Nanobody design against a FeoC domain protein

The target is the transcriptional regulator HTH-type FeoC domain-containing protein from Pseudomonadota.

Target sequence: MIMSDLTSHLRSQGRAALRDLSYRFDTDPEALRGMLELLERKGRVRKLPGGTPCSGCSSCDPVAIELYEWVD

Starting nanobody, numbered sequentially rather than by an antibody scheme: QVQLQESGGGLVQPGGSLRLSCAASGFIEEDNIMYWVRQAPEKGLEWVSTINLYTDKKYYKDSVKGRFTVSRDNAKNTLYLQMNSLKPEDAAQYYCATDVFTDDIPEYRGQGTQVTVSS

Predicted complex (target, then binder):
């Protein structure tokens, strides 16, 4: 199921960008963000501080810089 | 601990409508999510829709946006999937699912309900 697969993937990779998760699971970034917020509320992941869009970059993808890290 | 039972499937013509129900027995924490997936013969499971029970936010696969609506009835502990404008590509076994987060992160789903769209 998508929640178990998402959890297993993050546990094995340690970190994942929201865009990469969206491609991997063929799921809208907003839906994955909701699932990741639940996992964060449950203490299983955390959103890394580098999720703010970079200013001054010629090509920043905010979804690509939203990073989530598995919490052991 | 939590058991899910899907119902409401059947045979419809293209353009028809069905409402699927997912009855939960047992307690589902209010900050969990529930979701609908489907599986056509000889295919993997495909995500269809999600509802976050804490925020009440709802999400849909692009191919079903505007046609499917997920909702819930907390008094009956039931999740619904209203499917309108059904297409032959929507024919599948539909499952509702939830993950109850404990030490082992168990996963629960029902046996599914069949949706058939004649073409």
């Amino acid at each position: 199921m998508i929640m178990s697969d998402l959890t297993s993937h993050l546990r094995s990779q340690g970190r994942a960008a929201l865009r990469d998760l969206s491609y991997r699971f063929d799921t809208d970034p907003e839906a994955l963000r909701g699932m990741l917020e639940l996992l964060e509320r449950k203490g299983r992941v955390r959103k890394l501080p580098g999720g703010t869009p970079c200013s001054g970059c010629s090509s920043c993808d905010p979804v690509a810089i939203e990073l989530y890290e598995w919490v052991d | 601990q939590v058991q899910l039972q899907e119902s409401g499937g059947g045979l419809v013509q293209p353009g028809g409508s069905l409402r699927l129900s997912c009855a939960a027995s047992g307690f589902i924490e209010e900050d969990n999510i529930m979701y609908w997936v489907r599986q056509a013969p000889e295919k993997g499971l495909e995500w269809v829709s999600t509802i976050n029970l804490y925020t009440d936010k709802k999400y849909y696969k692009d191919s079903v946006k505007g046609r499917f609506t997920v909702s819930r009835d907390n008094a009956k502990n039931t999740l619904y999937l209203q499917m309108n404008s059904l297409k032959p590509e929507d024919a599948a076994q539909y499952y509702c699912a939830t993950d109850v987060f404990t030490d082992d992160i168990p996963e629960y789903r029902g046996q599914g309900t069949q949706v058939t769209v004649s073409s």

All structures and effects on binding described here are computed predictions, not laboratory measurements.

The first mutant is I33Y+Y35S+F101Y. In the starting binder, Ile33 in CDR1 rests on target Met3, Met35 and Leu38, nearby Tyr35 covers target Met1, Ile2 and Met3, and Phe101 in CDR3 touches target Met3, Leu38, Leu39 and Lys42. Compared with the start, its predicted binding is worse. The mutant cannot be placed reliably on the target, so its contacts are unknown. Adding hydroxyls and changing side-chain sizes probably disturbs a largely hydrophobic fit, though no single edit can be blamed.

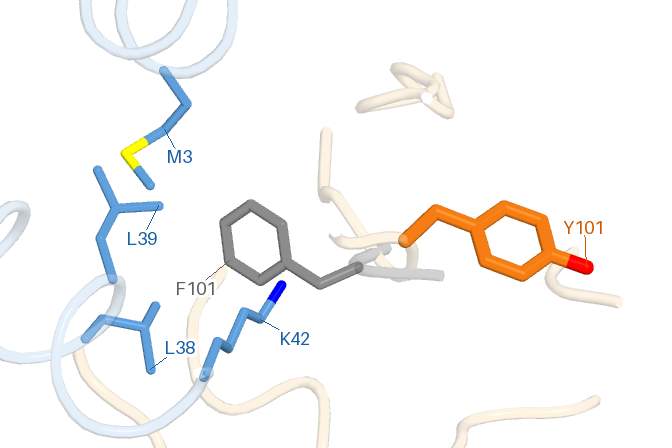
F101Y beside target Met3, Leu38, Leu39 and Lys42, with the old side chain in gray, the new one in orange and target residues in blue. The close-ups each come from a single predicted structure, whose polar contacts are dashed; only those that persist from model to model count as bonds in the text.

D99M replaces a CDR3 aspartate that lies against target Met3. Computationally, this mutant binds comparably to the starting design, which remains the best design so far. Binder Met99 also touches target Met3, while binder Phe101 loses its contact with that residue, so any benefit of a less polar side chain may be cancelled out.

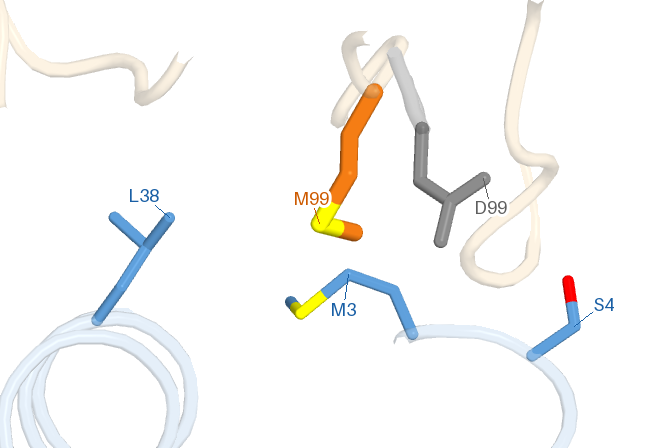
D99M with target Met3, Ser4 and Leu38.

Y54R+Y59F changes two CDR2 tyrosines: Tyr54 leans on target Arg41, and Tyr59 on target Glu30 and Ala31. Under these edits, predicted affinity holds steady, and neither is kept. Binder Phe59 retains both contacts, suggesting that the hydroxyl is dispensable. Binder Arg54 brings a positive charge close to target Arg41, and binder Phe101 leaves target Leu38, at no evident net cost.

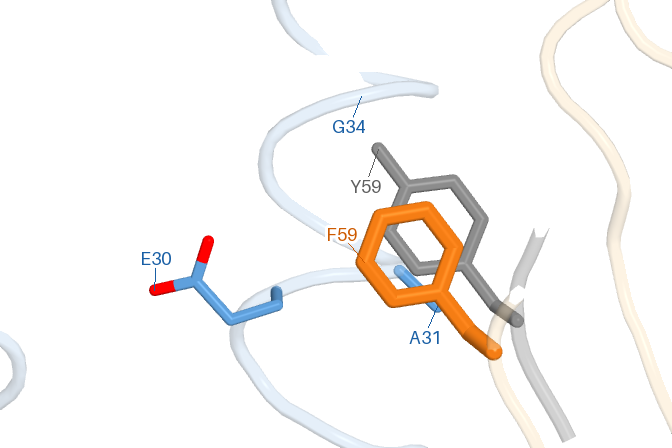
Y59F with target Glu30, Ala31 and Gly34.

Y59H puts a smaller, more polar ring in place of the tyrosine on target Glu30 and Ala31. The binder with Y59H is predicted to match the best design so far, which stays in place. Its histidine touches the same pair, so this surface seems to accept several kinds of flat ring. Elsewhere, binder Asp104 gains a salt bridge to target Arg11, and binder Ile33 parts from target Met3.

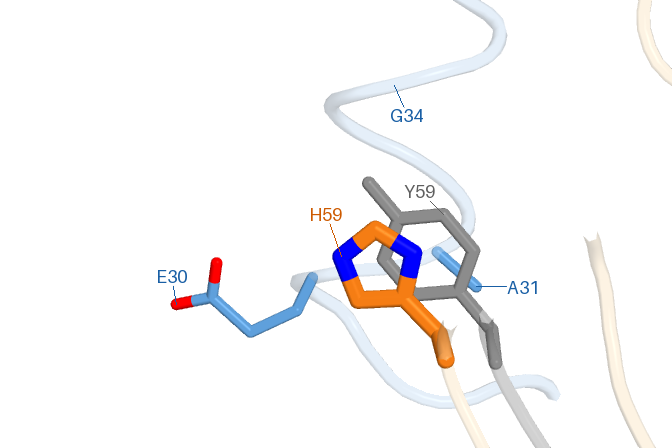
Y59H with target Glu30, Ala31 and Gly34.

D56G removes a CDR2 side chain that has no lasting contact with the target. Its modelled effect on binding, judged against the best design so far, is neutral, and it is set aside. The glycine does not engage the target either, which probably explains the result, although binder Tyr35 loses contact with target Met3.

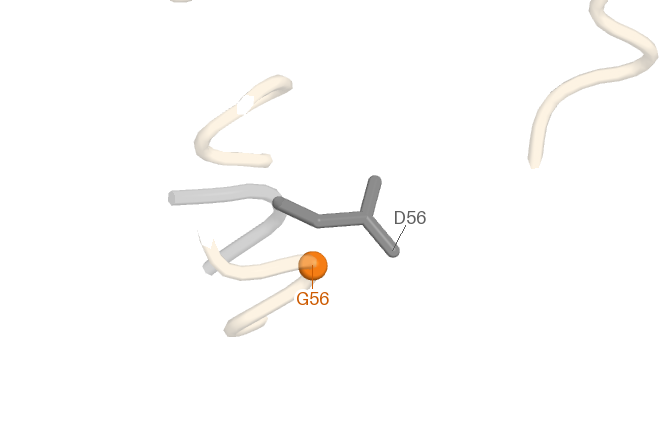
D56G, with no target residue near enough to draw.

In I33L+D99M+T102D, the edited residues are Ile33, which touches target Met3, Met35 and Leu38, Asp99, which touches target Met3, and Thr102 in CDR3, which has no regular partner. In the prediction, the combination seems not to matter for binding and is not carried forward. Binder Leu33 keeps target Met35 and Leu38, binder Met99 reaches target Met3 and Leu38, and binder Asp102 stays free. Binder Glu107 adds a hydrogen bond to the backbone of target Ile2, but binder positions 33 and 101 both lose target Met3, so gains and losses may balance.

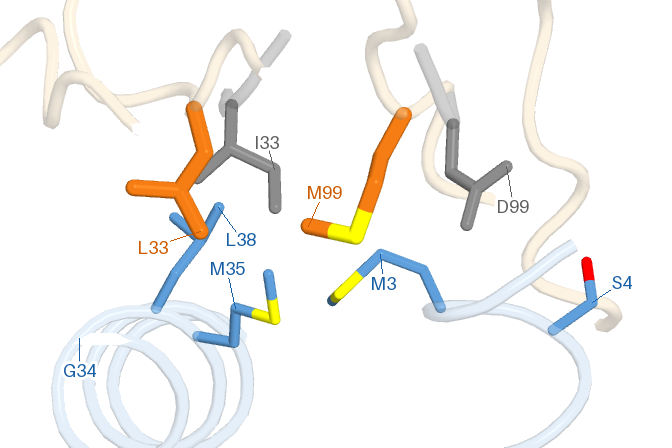
I33L+D99M with target Met3, Ser4, Gly34, Met35 and Leu38.

E29D+E107D shortens two acidic side chains. Glu29 in CDR1 forms a salt bridge with target Lys42, while Glu107 in CDR3 lies on target Met1 and hydrogen bonds to its backbone and to target Ser4. Set against the best design so far, the mutant is judged equivalent in predicted binding and is not kept. Binder Asp107 preserves the glutamate's contacts, whereas binder Asp29 loses the salt bridge, which may therefore contribute little.

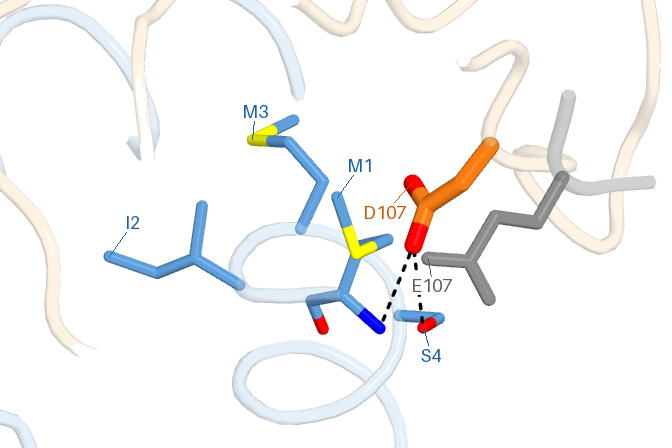
E107D with target Met1, Ile2, Met3 and Ser4.

A97I enlarges a CDR3 alanine that only grazes target Met1. Computationally, it binds about as well as the best design so far, so the alanine stays. The isoleucine makes fuller contact with target Met1, but binder Val37 loses that residue and binder Phe101 loses target Met3. The added bulk appears merely to redistribute the packing.

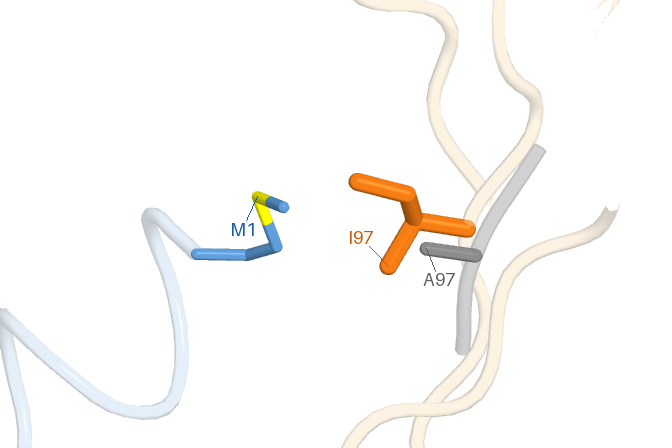
A97I with target Met1.

I33N+Y54D+E107A alters the isoleucine on target Met3, Met35 and Leu38, the tyrosine on target Arg41, and the glutamate bonded to target Met1 and Ser4. Under these edits, predicted affinity goes down, and they are discarded. No dependable binding arrangement emerges. A polar asparagine facing hydrophobic residues and an alanine unable to make side-chain hydrogen bonds are both plausible causes, but the effects cannot be separated.

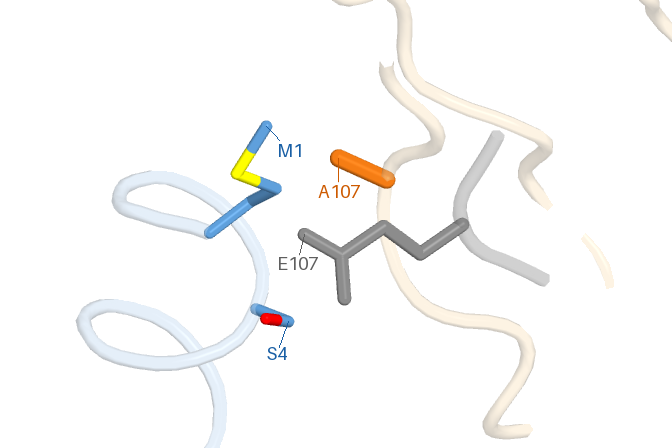
E107A with target Met1 and Ser4.

E29Q+Y35W neutralizes the glutamate paired with target Lys42 and enlarges the ring covering target Met1, Ile2 and Met3. This binder is predicted to underperform the best design so far and is dropped. Its placement on the target is too uncertain to assign contacts. Since E29D+E107D tolerates loss of the salt bridge, crowding of the target's N-terminus by tryptophan is the likelier cause, though it is not tested alone.

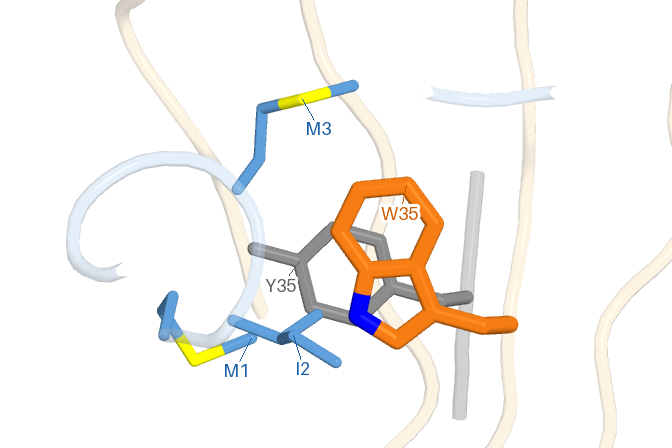
Y35W with target Met1, Ile2 and Met3.

Y54T swaps the ring resting on target Arg41 for a small polar side chain. The computed effect on binding is neutral, leaving the best design so far unchanged. The threonine finds no stable partner, and binder Phe101 comes away from target Leu38. The tyrosine's contact with the arginine thus appears to be worth little.

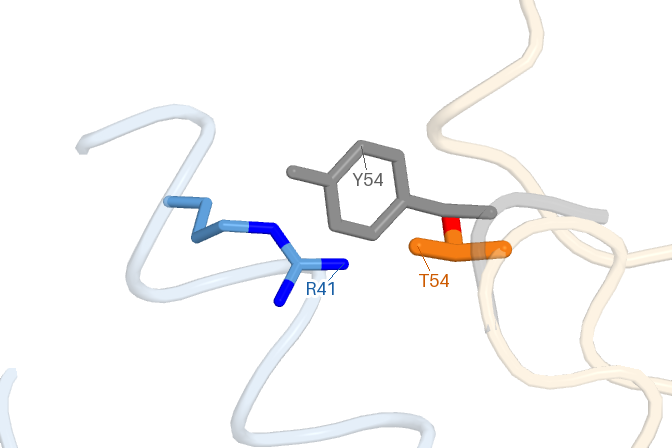
Y54T with target Arg41.

Y54D+E107D changes the same tyrosine on target Arg41, along with the glutamate that holds target Met1 and Ser4. As modelled, the pair seems to make no difference to binding and is not adopted. Binder Asp54 forms a salt bridge with target Arg41, but binder Asp107 touches target Met1 without the earlier hydrogen bonds. Binder Glu29 also loses target Lys42, and binder Tyr35 loses target Ile2, possibly offsetting the new charge pair.

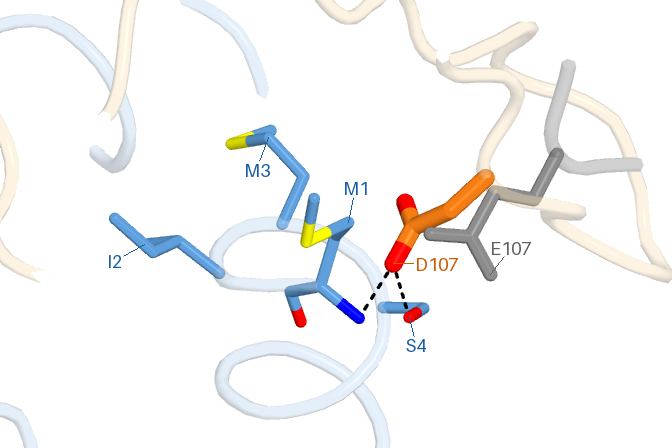
E107D with target Met1, Ile2, Met3 and Ser4.

N52F+D99F+E107D edits Asn52 in CDR2, which just brushes target Gly34, together with the aspartate on target Met3 and the glutamate on target Met1 and Ser4. Compared with the best design so far, its predicted binding is far better, and it becomes the new best. Binder Phe52 lies across target Ala31, Gly34 and Met35, and binder Phe99 meets target Met3 and Leu38, while binder Phe101 gives up target Met3 and Leu39. Binder Asp107 touches target Met1 and Met3 and hydrogen bonds to the backbones of target Met3 and Ser4, as well as to that serine's side chain.

A glycine leaves room on a helix surface, so target Gly34 plausibly offers a seat for one ring while the other ring replaces a charge beside hydrophobic residues. The aspartate may cap the exposed backbone amides at the start of the target's first helix. E107D brings no net predicted gain in its earlier combinations, which points toward the phenylalanines or to cooperation, but no edit is isolated.

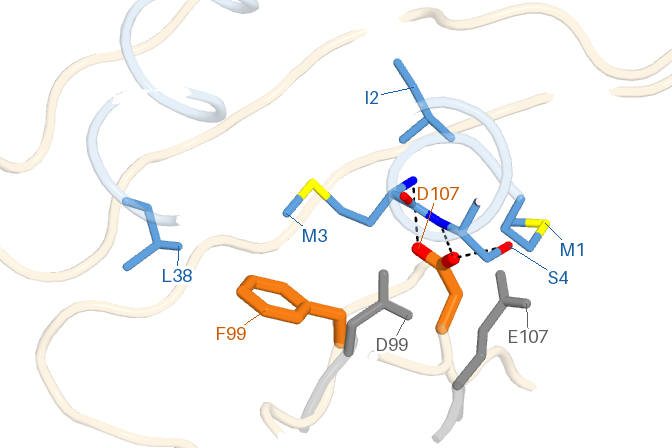
E107D+D99F with target Met1, Ile2, Met3, Ser4 and Leu38.

E29D+K58T+I105L is made on this new background, where binder Glu29 pairs with target Lys42, Lys58 in CDR2 has no consistent partner, and Ile105 in CDR3 touches target Thr7 and Arg44. Computationally, it binds comparably to the best design so far and is not kept. Binder Asp29 and Leu105 retain their predecessors' contacts and binder Thr58 remains free, so these edits appear conservative, although binder Phe99 loses target Leu38.

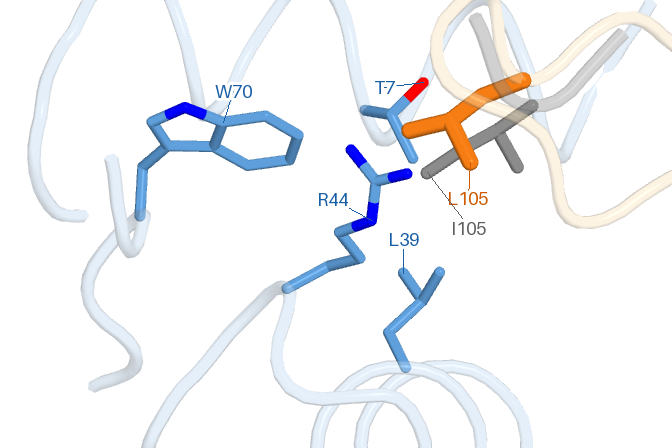
I105L with target Thr7, Leu39, Arg44 and Trp70.

T102D+P106I changes two CDR3 residues: Thr102 has a backbone hydrogen bond to target Arg44, and Pro106 makes no sustained contact. Under these edits, predicted affinity goes up, and both are carried forward. Neither new residue holds a steady contact, so direct interactions do not explain the gain. Binder Ile105 picks up target Met3, and binder Asp31 switches its salt bridge from target Lys42 to Arg41. Replacing a rigid proline may let the loop settle differently, or the added negative charge may suit the basic target surface nearby.

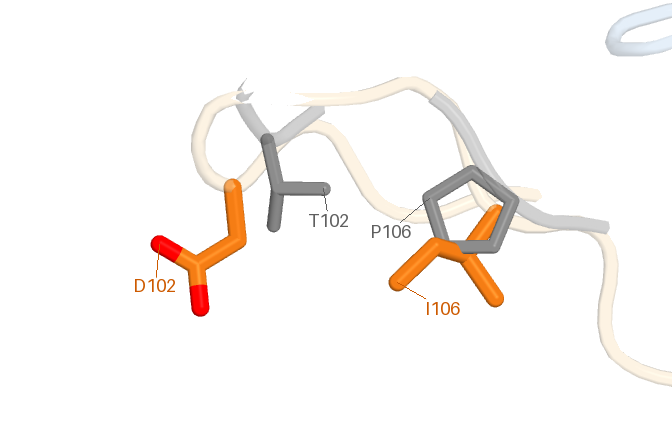
T102D+P106I, with no target residue near enough to draw.

F101S removes a CDR3 ring that by now lies against target Lys42 and Arg44. The binder with F101S is predicted to outbind the best design so far, and the edit is kept. The serine still touches target Lys42. Binder Asp31 gains contact with target Leu38 and binder Val37 with target Ile2, although binder Ile105 loses target Leu39 and binder Asp62 approaches the like charge of target Asp28. With binder Phe99 on the hydrophobic patch, a second ring may be redundant, and a small polar residue may fit better beside the charged side chains.

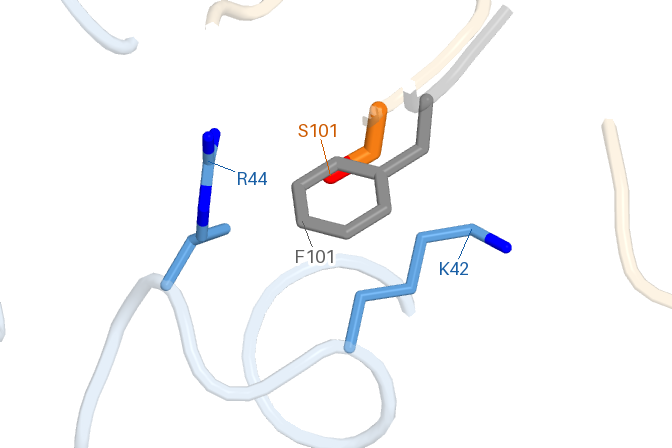
F101S with target Lys42 and Arg44.

The best design overall carries N52F+D99F+F101S+T102D+P106I+E107D. It is predicted to bind far better than the start, and its interface is modelled with confidence.

Final sequence: QVQLQESGGGLVQPGGSLRLSCAASGFIEEDNIMYWVRQAPEKGLEWVSTIFLYTDKKYYKDSVKGRFTVSRDNAKNTLYLQMNSLKPEDAAQYYCATFVSDDDIIDYRGQGTQVTVSS

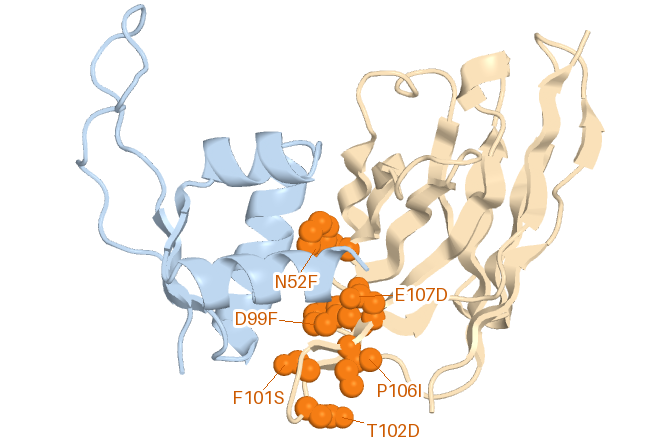
The whole final complex, with the target in pale blue, the binder in pale orange and side chains that differ from the start as orange spheres.

The predictions favor a binder that covers the target's hydrophobic helical surface and hydrogen bonds to its N-terminal end. In the final model, this means an aromatic ring at binder position 52 over target Gly34 and Met35, another at 99 against target Met3, Leu38, Leu39 and Lys42, and a short acidic side chain at 107 bonded to target Met3 and Ser4. Binder Ile33, Tyr35, Val37, Trp47 and Ile105 supply much of the surrounding nonpolar packing. With these in place, the predictions prefer serine to phenylalanine at binder position 101, and favor Asp102 and Ile106 as a pair.

Around the edge, binder Glu29 and Asp31 pair with target Lys42 and Arg41, and binder Lys61 and Lys65 with target Asp26 and Asp28, though mutants that gain or lose an edge salt bridge often show no net predicted change. Binder positions 54, 56 and 59 appear tolerant. The changes to avoid, with the caveat that each appears only in combination, are a polar or much larger residue at binder position 33, a much smaller or larger one at 35, and loss of the acid at 107.